The target is the toxin YoeB from Clostridia.

Target sequence: MKLEYENPSVEKHFNDFNLMNRKIGKDLTRTTKKRHDQLKAAVNFSIYLSTGLGKPHPLYGNLKGCYWISITGNVRLVVEPDAENLDPASLKKCDSVIIKGVMDYHGQKHEWLIP

Starting nanobody, numbered sequentially along its chain: QVQLVESGGGSVQAGGSLRLSCAASGNTSDIYAMGWFRQAPGKEREGVAALSTKSGKTYYADSVKGRFTVSLDNAKNTVYLQMNSLKPEDTALYYCAAGPTLSRLRRLGAGNFDYWGQGTQVTVSA

Predicted starting complex, target first:
């Protein structure tokens, strides 16, 4: 799929994994790059979901319309499929995704590690 | 900071066309979204059209689909709104908007946009 980035700060880190490495460490960067490459390789968002990679899960509330994809137990890649809605038919047509960032999702509290 | 200057507003008869322009200046390298909003008297401001400056992907309100076209001239940092088949209900003050945020751009919400122009009046007579 085509990958877009939420803002300049997010794009900067995904364009320079040495920069990401300095911000979140080698282990998180390695898995984040793997998830990024897996999203890029999928022809649509429905195909990505069918892989089960990173146990993708839809989000609600102020992140409605987004999915989180596991990096570790507490760290998530947060993405928004560029689709009209999250129904299966819409996700089969979805060929682009916006990378919102990397989040530490701990105890109902969340912190953006990237941006 | 980013400054936005709209031009191209005016009066036209129903069925006519207008082209709005919005020139962006200042620190424009961080602008990921640009769009057009409008506000008619006694109504809330509404999103009309927007685009991603990164992908060129465009989004339109249902009320203007097939009639309006948003486009970007990257060399001039200028976004355009071509308005065809104008109707009296298109009468409004039209605002250019710009911001660094791409999420939910298809929803045409004001939340993507940090910078706003002063607006240009479009009046469509029956």
């Amino acid at each position: 799929m085509k990958l877009e980035y939420e803002n300049p700060s997010v794009e900067k880190h995904f364009n320079d994994f040495n920069l990401m490495n300095r911000k979140i460490g080698k282990d998180l960067t390695r898995t984040t790059k793997k998830r990024h490459d897996q999203l890029k390789a999928a022809v649509n968002f429905s195909i990505y979901l069918s892989t089960g990679l990173g146990k993708p899960h839809p989000l609600y509330g102020n992140l409605k319309g987004c999915y989180w994809i596991s990096i570790t137990g507490n760290v998530r890649l947060v993405v928004e499929p560029d689709a009209e809605n999250l129904d299966p038919a819409s996700l089969k047509k979805c060929d682009s995704v916006i990378i919102k960032g990397v989040m530490d999702y701990h105890g109902q509290k969340h912190e953006w590690l990237i941006p | 900071q980013v400054q936005l200057v709209e031009s191209g507003g005016g009066s036209v008869q129903a069925g006519g066309s207008l082209r709005l322009s919005c020139a962006a200046s200042g620190n424009t390298s961080d602008i990921y979204a640009m769009g057009w909003f409008r506000q008619a008297p006694g109504k809330e401001r509404e999103g009309v059209a927007a685009l991603s400056t990164k992908s060129g992907k465009t989004y339109y309100a249902d009320s203007v689909k097939g009639r309006f076209t948003v486009s970007l001239d990257n060399a001039k940092n200028t976004v355009y709104l071509q308005m065809n088949s104008l109707k009296p209900e298109d009468t409004a003050l039209y605002y250019c908007a710009a911001g660094p945020t791409l999420s939910r751009l298809r929803r045409l919400g004001a939340g993507n946009f940090d910078y706003w122009g002063q607006g240009t009046q479009v009046t469509v007579s029956a």

All structures and binding outcomes here are computed predictions, and none has been measured at the bench.

## Round 1: S55L and T101G

The binder's S55, in CDR2, lies against target E4 and hydrogen-bonds to it, while T101 in CDR3 only grazes target E6. With S55L and T101G, computed binding goes down sharply, and no reliable pose emerges. Leucine cannot replace the hydroxyl's bond and glycine may loosen CDR3, so either could be responsible.

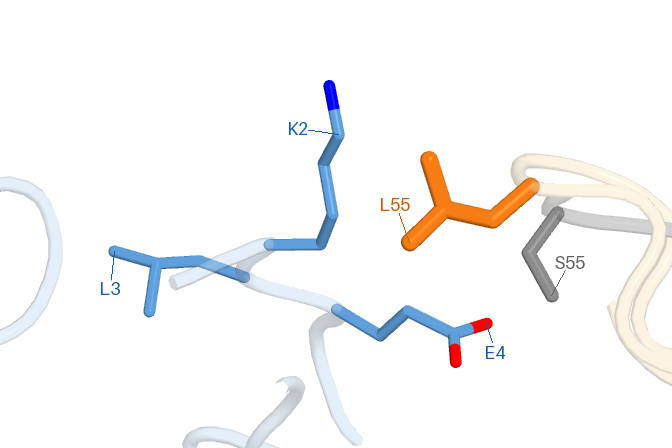
S55L beside target K2, L3 and E4, with the old side chain gray, the new one orange and target residues blue. Dashes in these pictures mark polar contacts in a single prediction; the discussion ignores those that don't recur across predictions.

## Round 2: S52E, Y59R, P100K and L102V

Binder S52 and Y59 hydrogen-bond to target E4 and D82, respectively. P100 brushes target E6 to P8, and L102 rests on target E4 while pairing its backbone with that of E6. The variant ranks far lower and cannot be placed with confidence. A glutamate facing E4 could be repelled, but it is only one of four suspects.

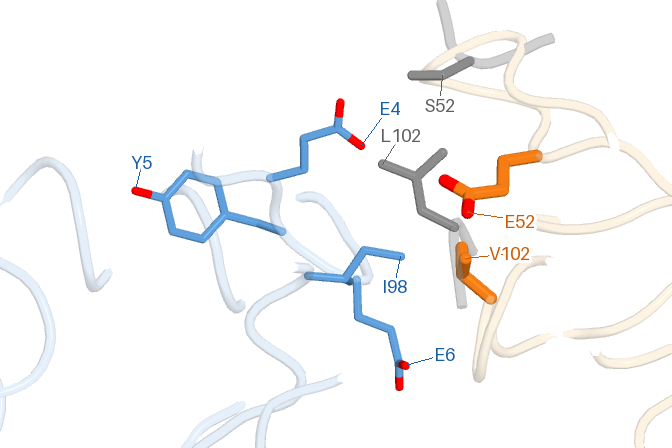
L102V and S52E near target E4, Y5, E6 and I98.

## Round 3: K54R and P100V

Binder K54 forms a salt bridge with target E11, and P100 sits loosely by target E6, N7 and P8. Computed binding goes up, making this the parent sequence. R54 keeps the bridge and V100 stays peripheral, while binder S103 gains a hydrogen bond to target E80 and loses its backbone bond to E6. Arginine's broad charged tip may suit E11, though its effect is not isolated.

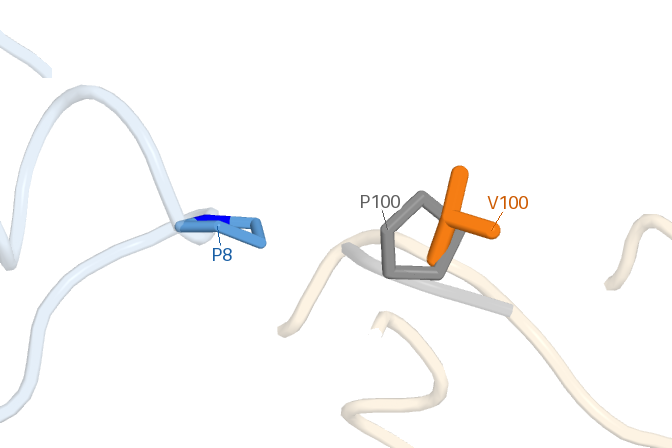
P100V next to target P8.

## Round 4: K57R, Y59F, T101I and L102Y

Binder K57 and Y59 both engage target D82, with K57 also bonding to target S96. T101 leans on target E6, and L102 covers target E4 and I98. Replacing all four sends computed binding far down, leaving the pose uncertain. The missing hydroxyl at 59 and the bulkier ring at 102 are both plausible causes.

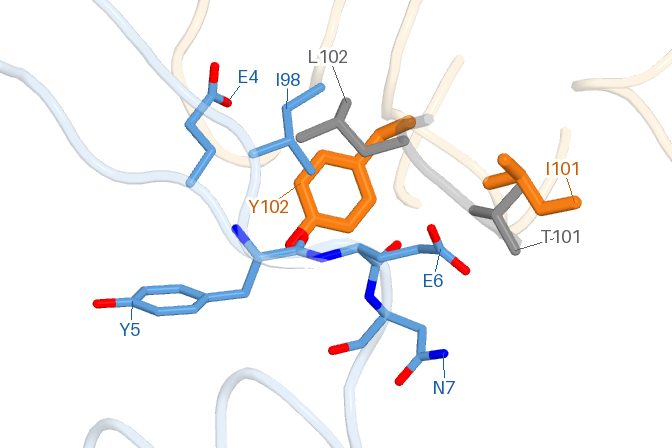
L102Y and T101I, laid onto the earlier design's pose, with target E4 to N7 and I98.

## Round 5: D30S and R106G

In CDR1, D30 touches target P8. Binder R106 lies along target D82 and A83, holding D82 by a salt bridge and a bond to its backbone. This pair of replacements ranks lower. S30 has no lasting contact and G106 hardly reaches D82. Binder R104 picks up a salt bridge to target E80, apparently too little to repay the losses.

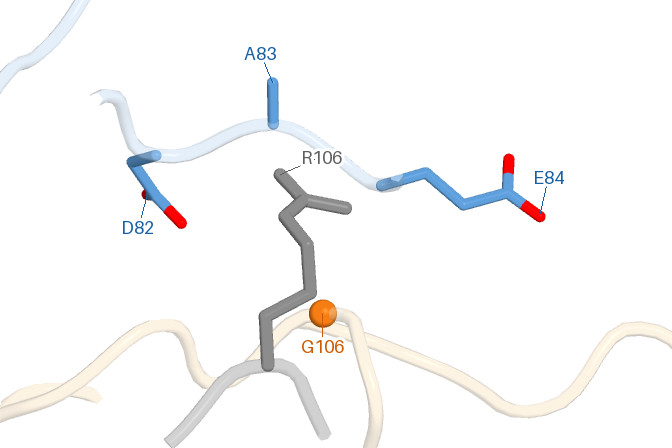
R106G with target D82, A83 and E84.

## Round 6: Y32A and S55N

The ring of binder Y32 spans target E6, N7 and P8, and the residue hydrogen-bonds to E11, while S55 holds target E4. Computed binding drops steeply, and the complex has no dependable geometry. Removing the ring while disturbing the serine probably weakens two neighboring holds at once.

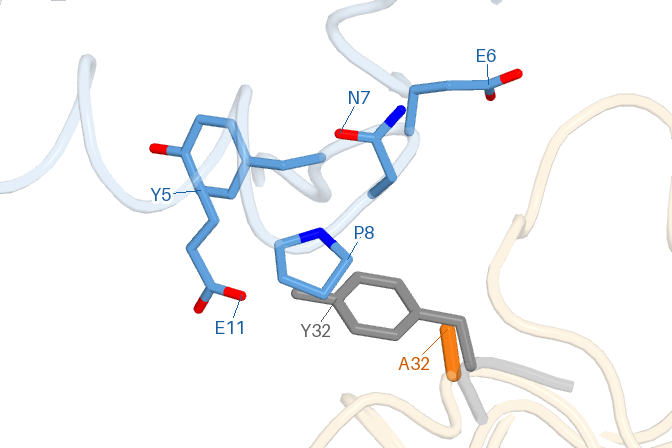
Y32A facing target Y5 to P8 and E11.

## Round 7: D30I and Y32A

The same tyrosine is replaced, now together with D30, which shares target P8 with it. The result ranks lower than the parent sequence. A pose survives, but I30 and A32 only skim the target, suggesting that lost packing is the cost. The milder fall also hints that S55N adds to the damage in round 6.

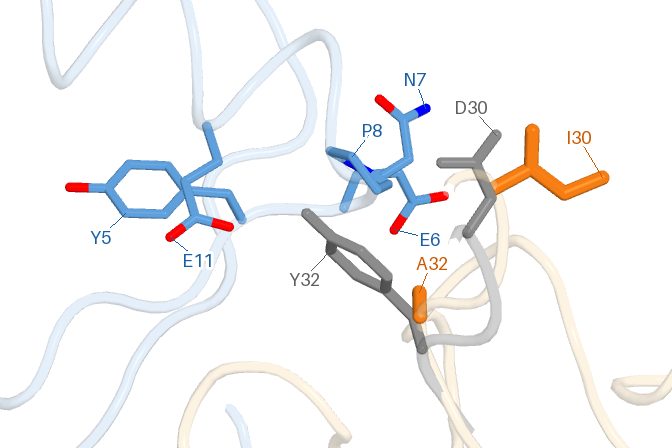
Y32A and D30I alongside target Y5 to P8 and E11.

## Round 8: R104Y and L105M

Binder R104 bonds to the backbone of target N62 and, through its own backbone, to target E80. L105 has no regular partner. Computed binding goes up, and both replacements enter the parent sequence.

Y104 keeps the E80 bond, settles against target C66 and E80, and bonds to the backbone of target K64, as binder R107 now does too. M105 just reaches E80. The ring's packing is a likely benefit, though methionine may share the credit.

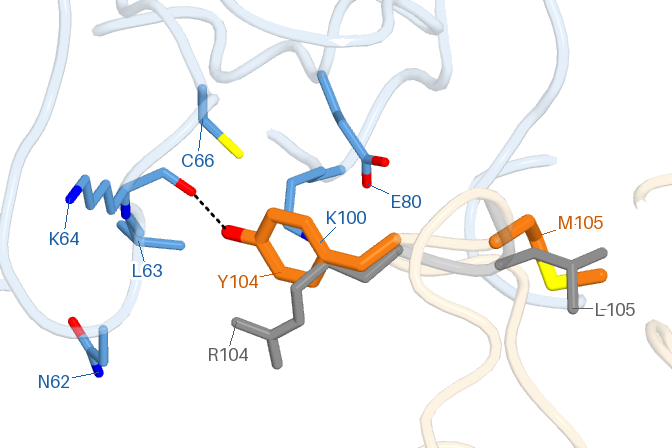
R104Y and L105M among target N62, K64, C66 and E80.

## Round 9: S55H and Y104H

Histidines replace S55, the partner of target E4, and Y104, which lies on target C66 and E80. The design ranks much lower, with no trustworthy pose. Histidine may reproduce neither serine's short hydrogen bond nor tyrosine's reach.

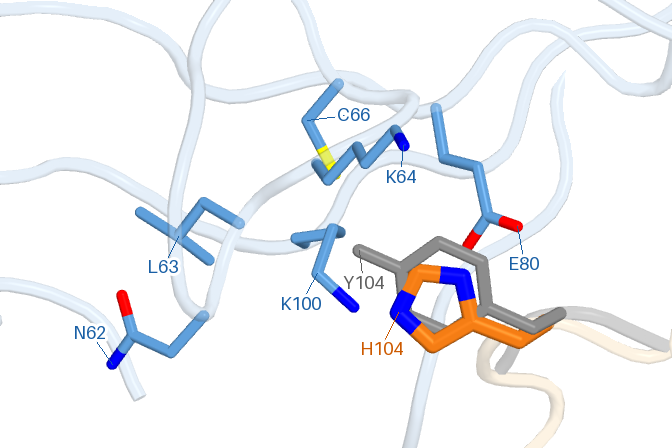
Y104H with target N62, K64, C66 and E80.

## Round 10: S55G and Y59M

Binder S55 and Y59 each hydrogen-bond to a target acid, E4 and D82 respectively. Computed binding goes down heavily, and the nanobody finds no well-defined position. Neither new residue has a hydroxyl, so lost polar contacts seem a likelier explanation than crowding.

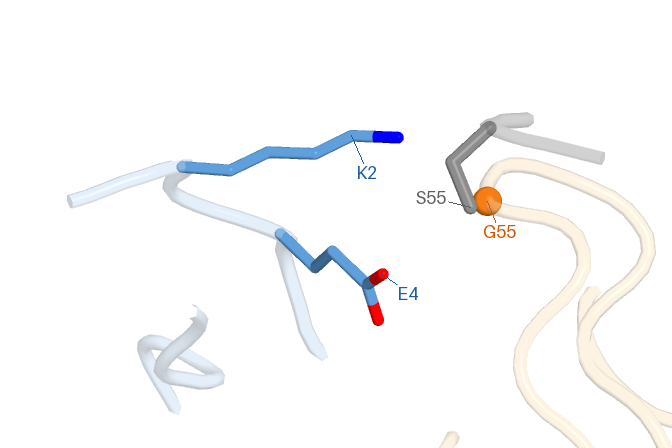
S55G near target K2 and E4.

## Round 11: V100P and G109S

Binder V100, in light contact with target E6 to P8, returns to proline, while G109, which makes no steady contact, becomes serine. The variant ranks higher and is carried forward. P100 remains marginal, S109 stays off the target, and binder R107 loses its bond to target K64. The contacts do not explain the gain, though a stiffer CDR3 might.

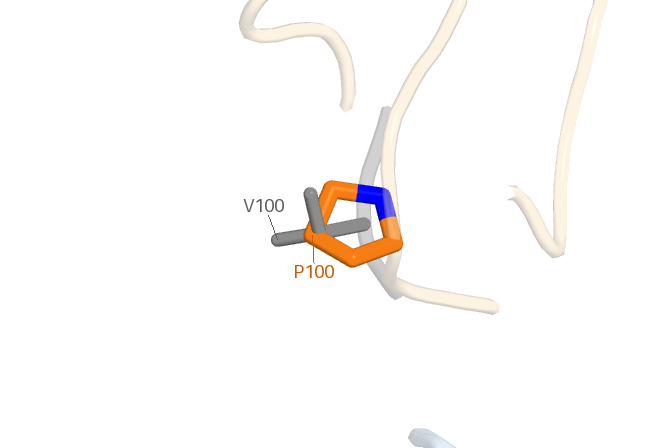
V100P, with no target residue close enough to draw.

## Round 12: K57R and L102F

Binder K57 is salt-bridged to target D82, and L102 sits on target E4 and I98. There is a large fall in computed binding. Yet R57 bridges both target D82 and D95, and F102 retains leucine's partners. Elsewhere, binder S55 stops packing against target E4, and S103 loses its bond to target K100. The larger ring may displace its neighbors, but these small changes hardly account for such a drop.

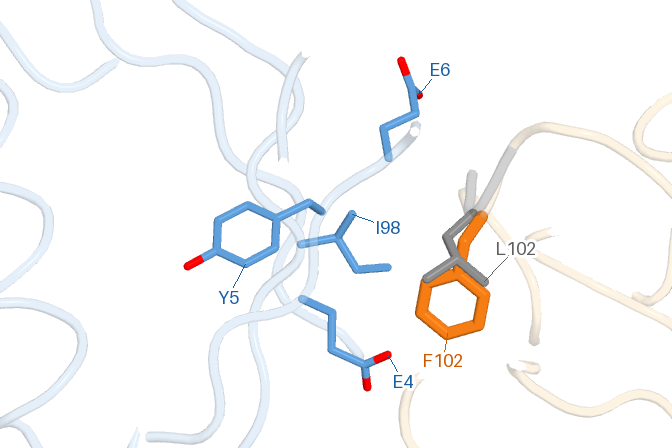
L102F against target E4, Y5, E6 and I98.

## Round 13: Y104R and R106G

Binder Y104 contacts target C66 and E80 and the backbones of N62 and K64, while R106 grips target D82. Replacing both ranks far lower and yields no convincing pose. R106G costs less in round 5, in different company, so giving up the tyrosine as well may deepen the loss.

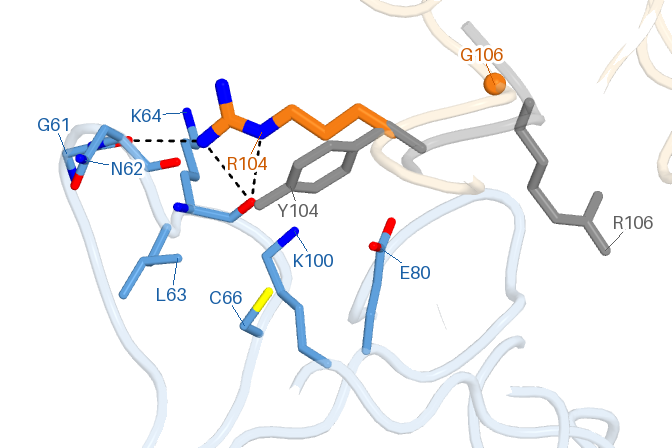
Y104R and R106G with target G61 to K64, C66, E80 and K100.

## Round 14: Y32M, K57R, Y104R and R107I

Binder Y32 covers target N7, P8 and E11, and K57 pairs with target D82. Y104 occupies the patch by target C66, and R107 grazes target K64. Computed binding goes up, and all four replacements join the parent sequence.

M32 keeps N7 and P8 but releases E11. R57 bridges target D82 and D95 and touches S96. R104 keeps the backbone bond to target E80 and now runs along E80, D82 and A83, salt-bridging D82, on which binder R106 no longer packs. The binder's framework K65 also pairs with target E84, and the M105 backbone bonds to E80.

A better match to this acidic patch is the likely gain, although no single replacement can claim it. Since K57R is tolerated here, L102F looks the likelier culprit in round 12.

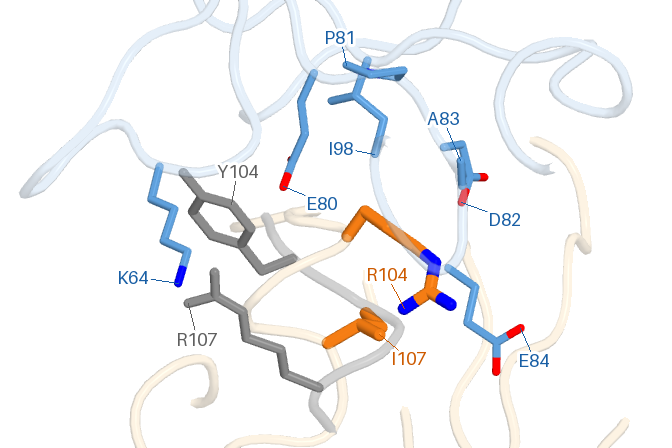
Y104R and R107I by target K64, E80 to E84 and I98.

## Round 15: M32F and S55F

Phenylalanines replace M32, on target N7 and P8, and S55, on target E4. This variant ranks lower. F32 spreads over target Y5 to P8 and E11, while F55 touches target L3 and E4 without the hydrogen bond. Wider contact perhaps fails to compensate for covering an acid with a nonpolar ring.

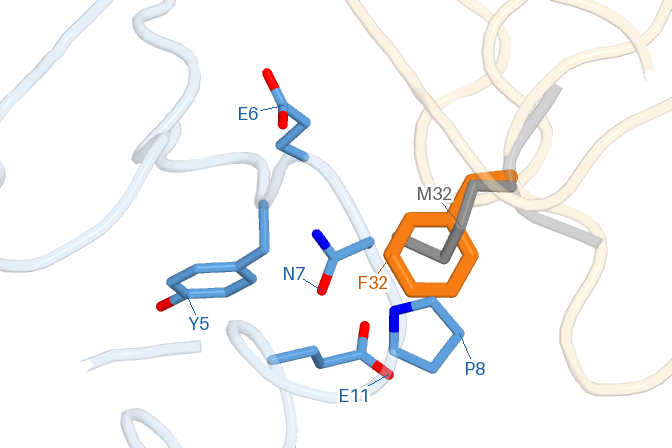
M32F over target Y5 to P8 and E11.

## Round 16: D30V, S52K, R54Y and Y59K

Binder D30 rests on target P8, S52 bonds to target E4, R54 bridges target E11, and Y59 bonds to target D82. Computed binding goes down a long way, and the pose shifts. K52 bridges target E6 and E80 but approaches the positive K100, Y54 covers target E6 to P8 and E11, and K59 pairs with target E84. V30 loses contact, and binder S55 lets go of E4. The new salt bridges seem not to offset the disrupted fit.

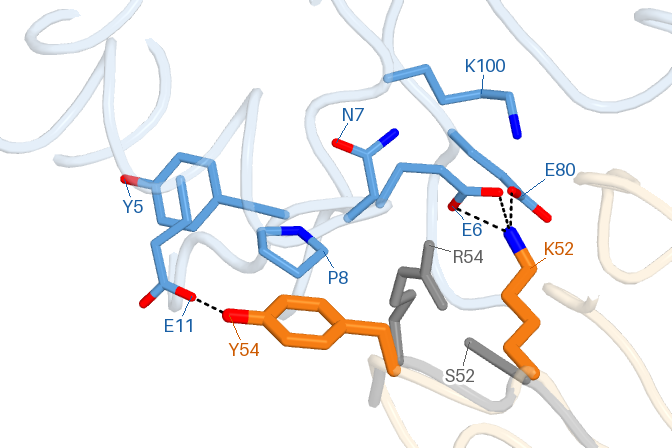
R54Y and S52K, with the old binder laid onto the new pose, near target E6, P8, E11, E80 and K100.

## What the predictions favor

The best design comes from round 14 and ranks far higher than the start. It carries Y32M, K54R, K57R, L105M, R107I and G109S.

Its sequence is: QVQLVESGGGSVQAGGSLRLSCAASGNTSDIMAMGWFRQAPGKEREGVAALSTRSGRTYYADSVKGRFTVSLDNAKNTVYLQMNSLKPEDTALYYCAAGPTLSRMRILSAGNFDYWGQGTQVTVSA

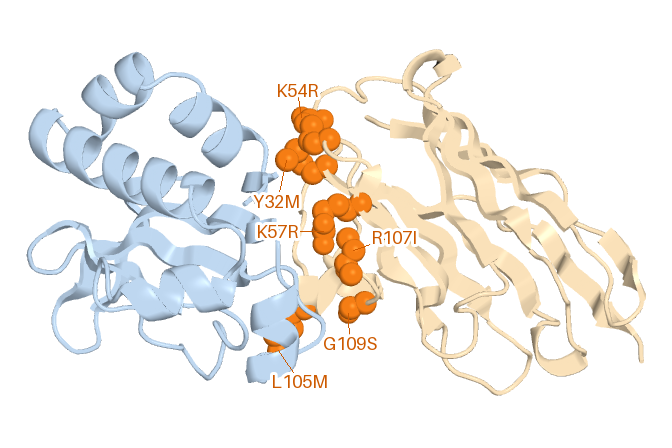
The whole final complex, with the target pale blue, the binder pale orange and side chains that differ from the start as orange spheres.

The predictions favor well-placed positive charges against this acidic surface: binder R54 at target E11, R57 at D82 and D95, R104 at D82, and K65 at E84. They also favor hydroxyls, with binder S52 and S55 at target E4 and Y59 at D82. In CDR3, a medium-sized aliphatic L102 fits over target E4 and I98, while backbone bonds tie the loop to target E6 and E80. Binder position 32 appears to need enough bulk to cover target N7 and P8, as tyrosine or methionine does. Position 104 accepts tyrosine or arginine, depending on its neighbors.

Every variant that replaces S52, S55, Y59, L102 or D30 ranks lower, as does each with alanine at 32 or glycine at 106. Those replacements always come with others, so individual blame remains an inference. For predicted binding, the safer course is to keep the hydroxyls and the leucine, and to avoid added bulk or charge that unsettles them.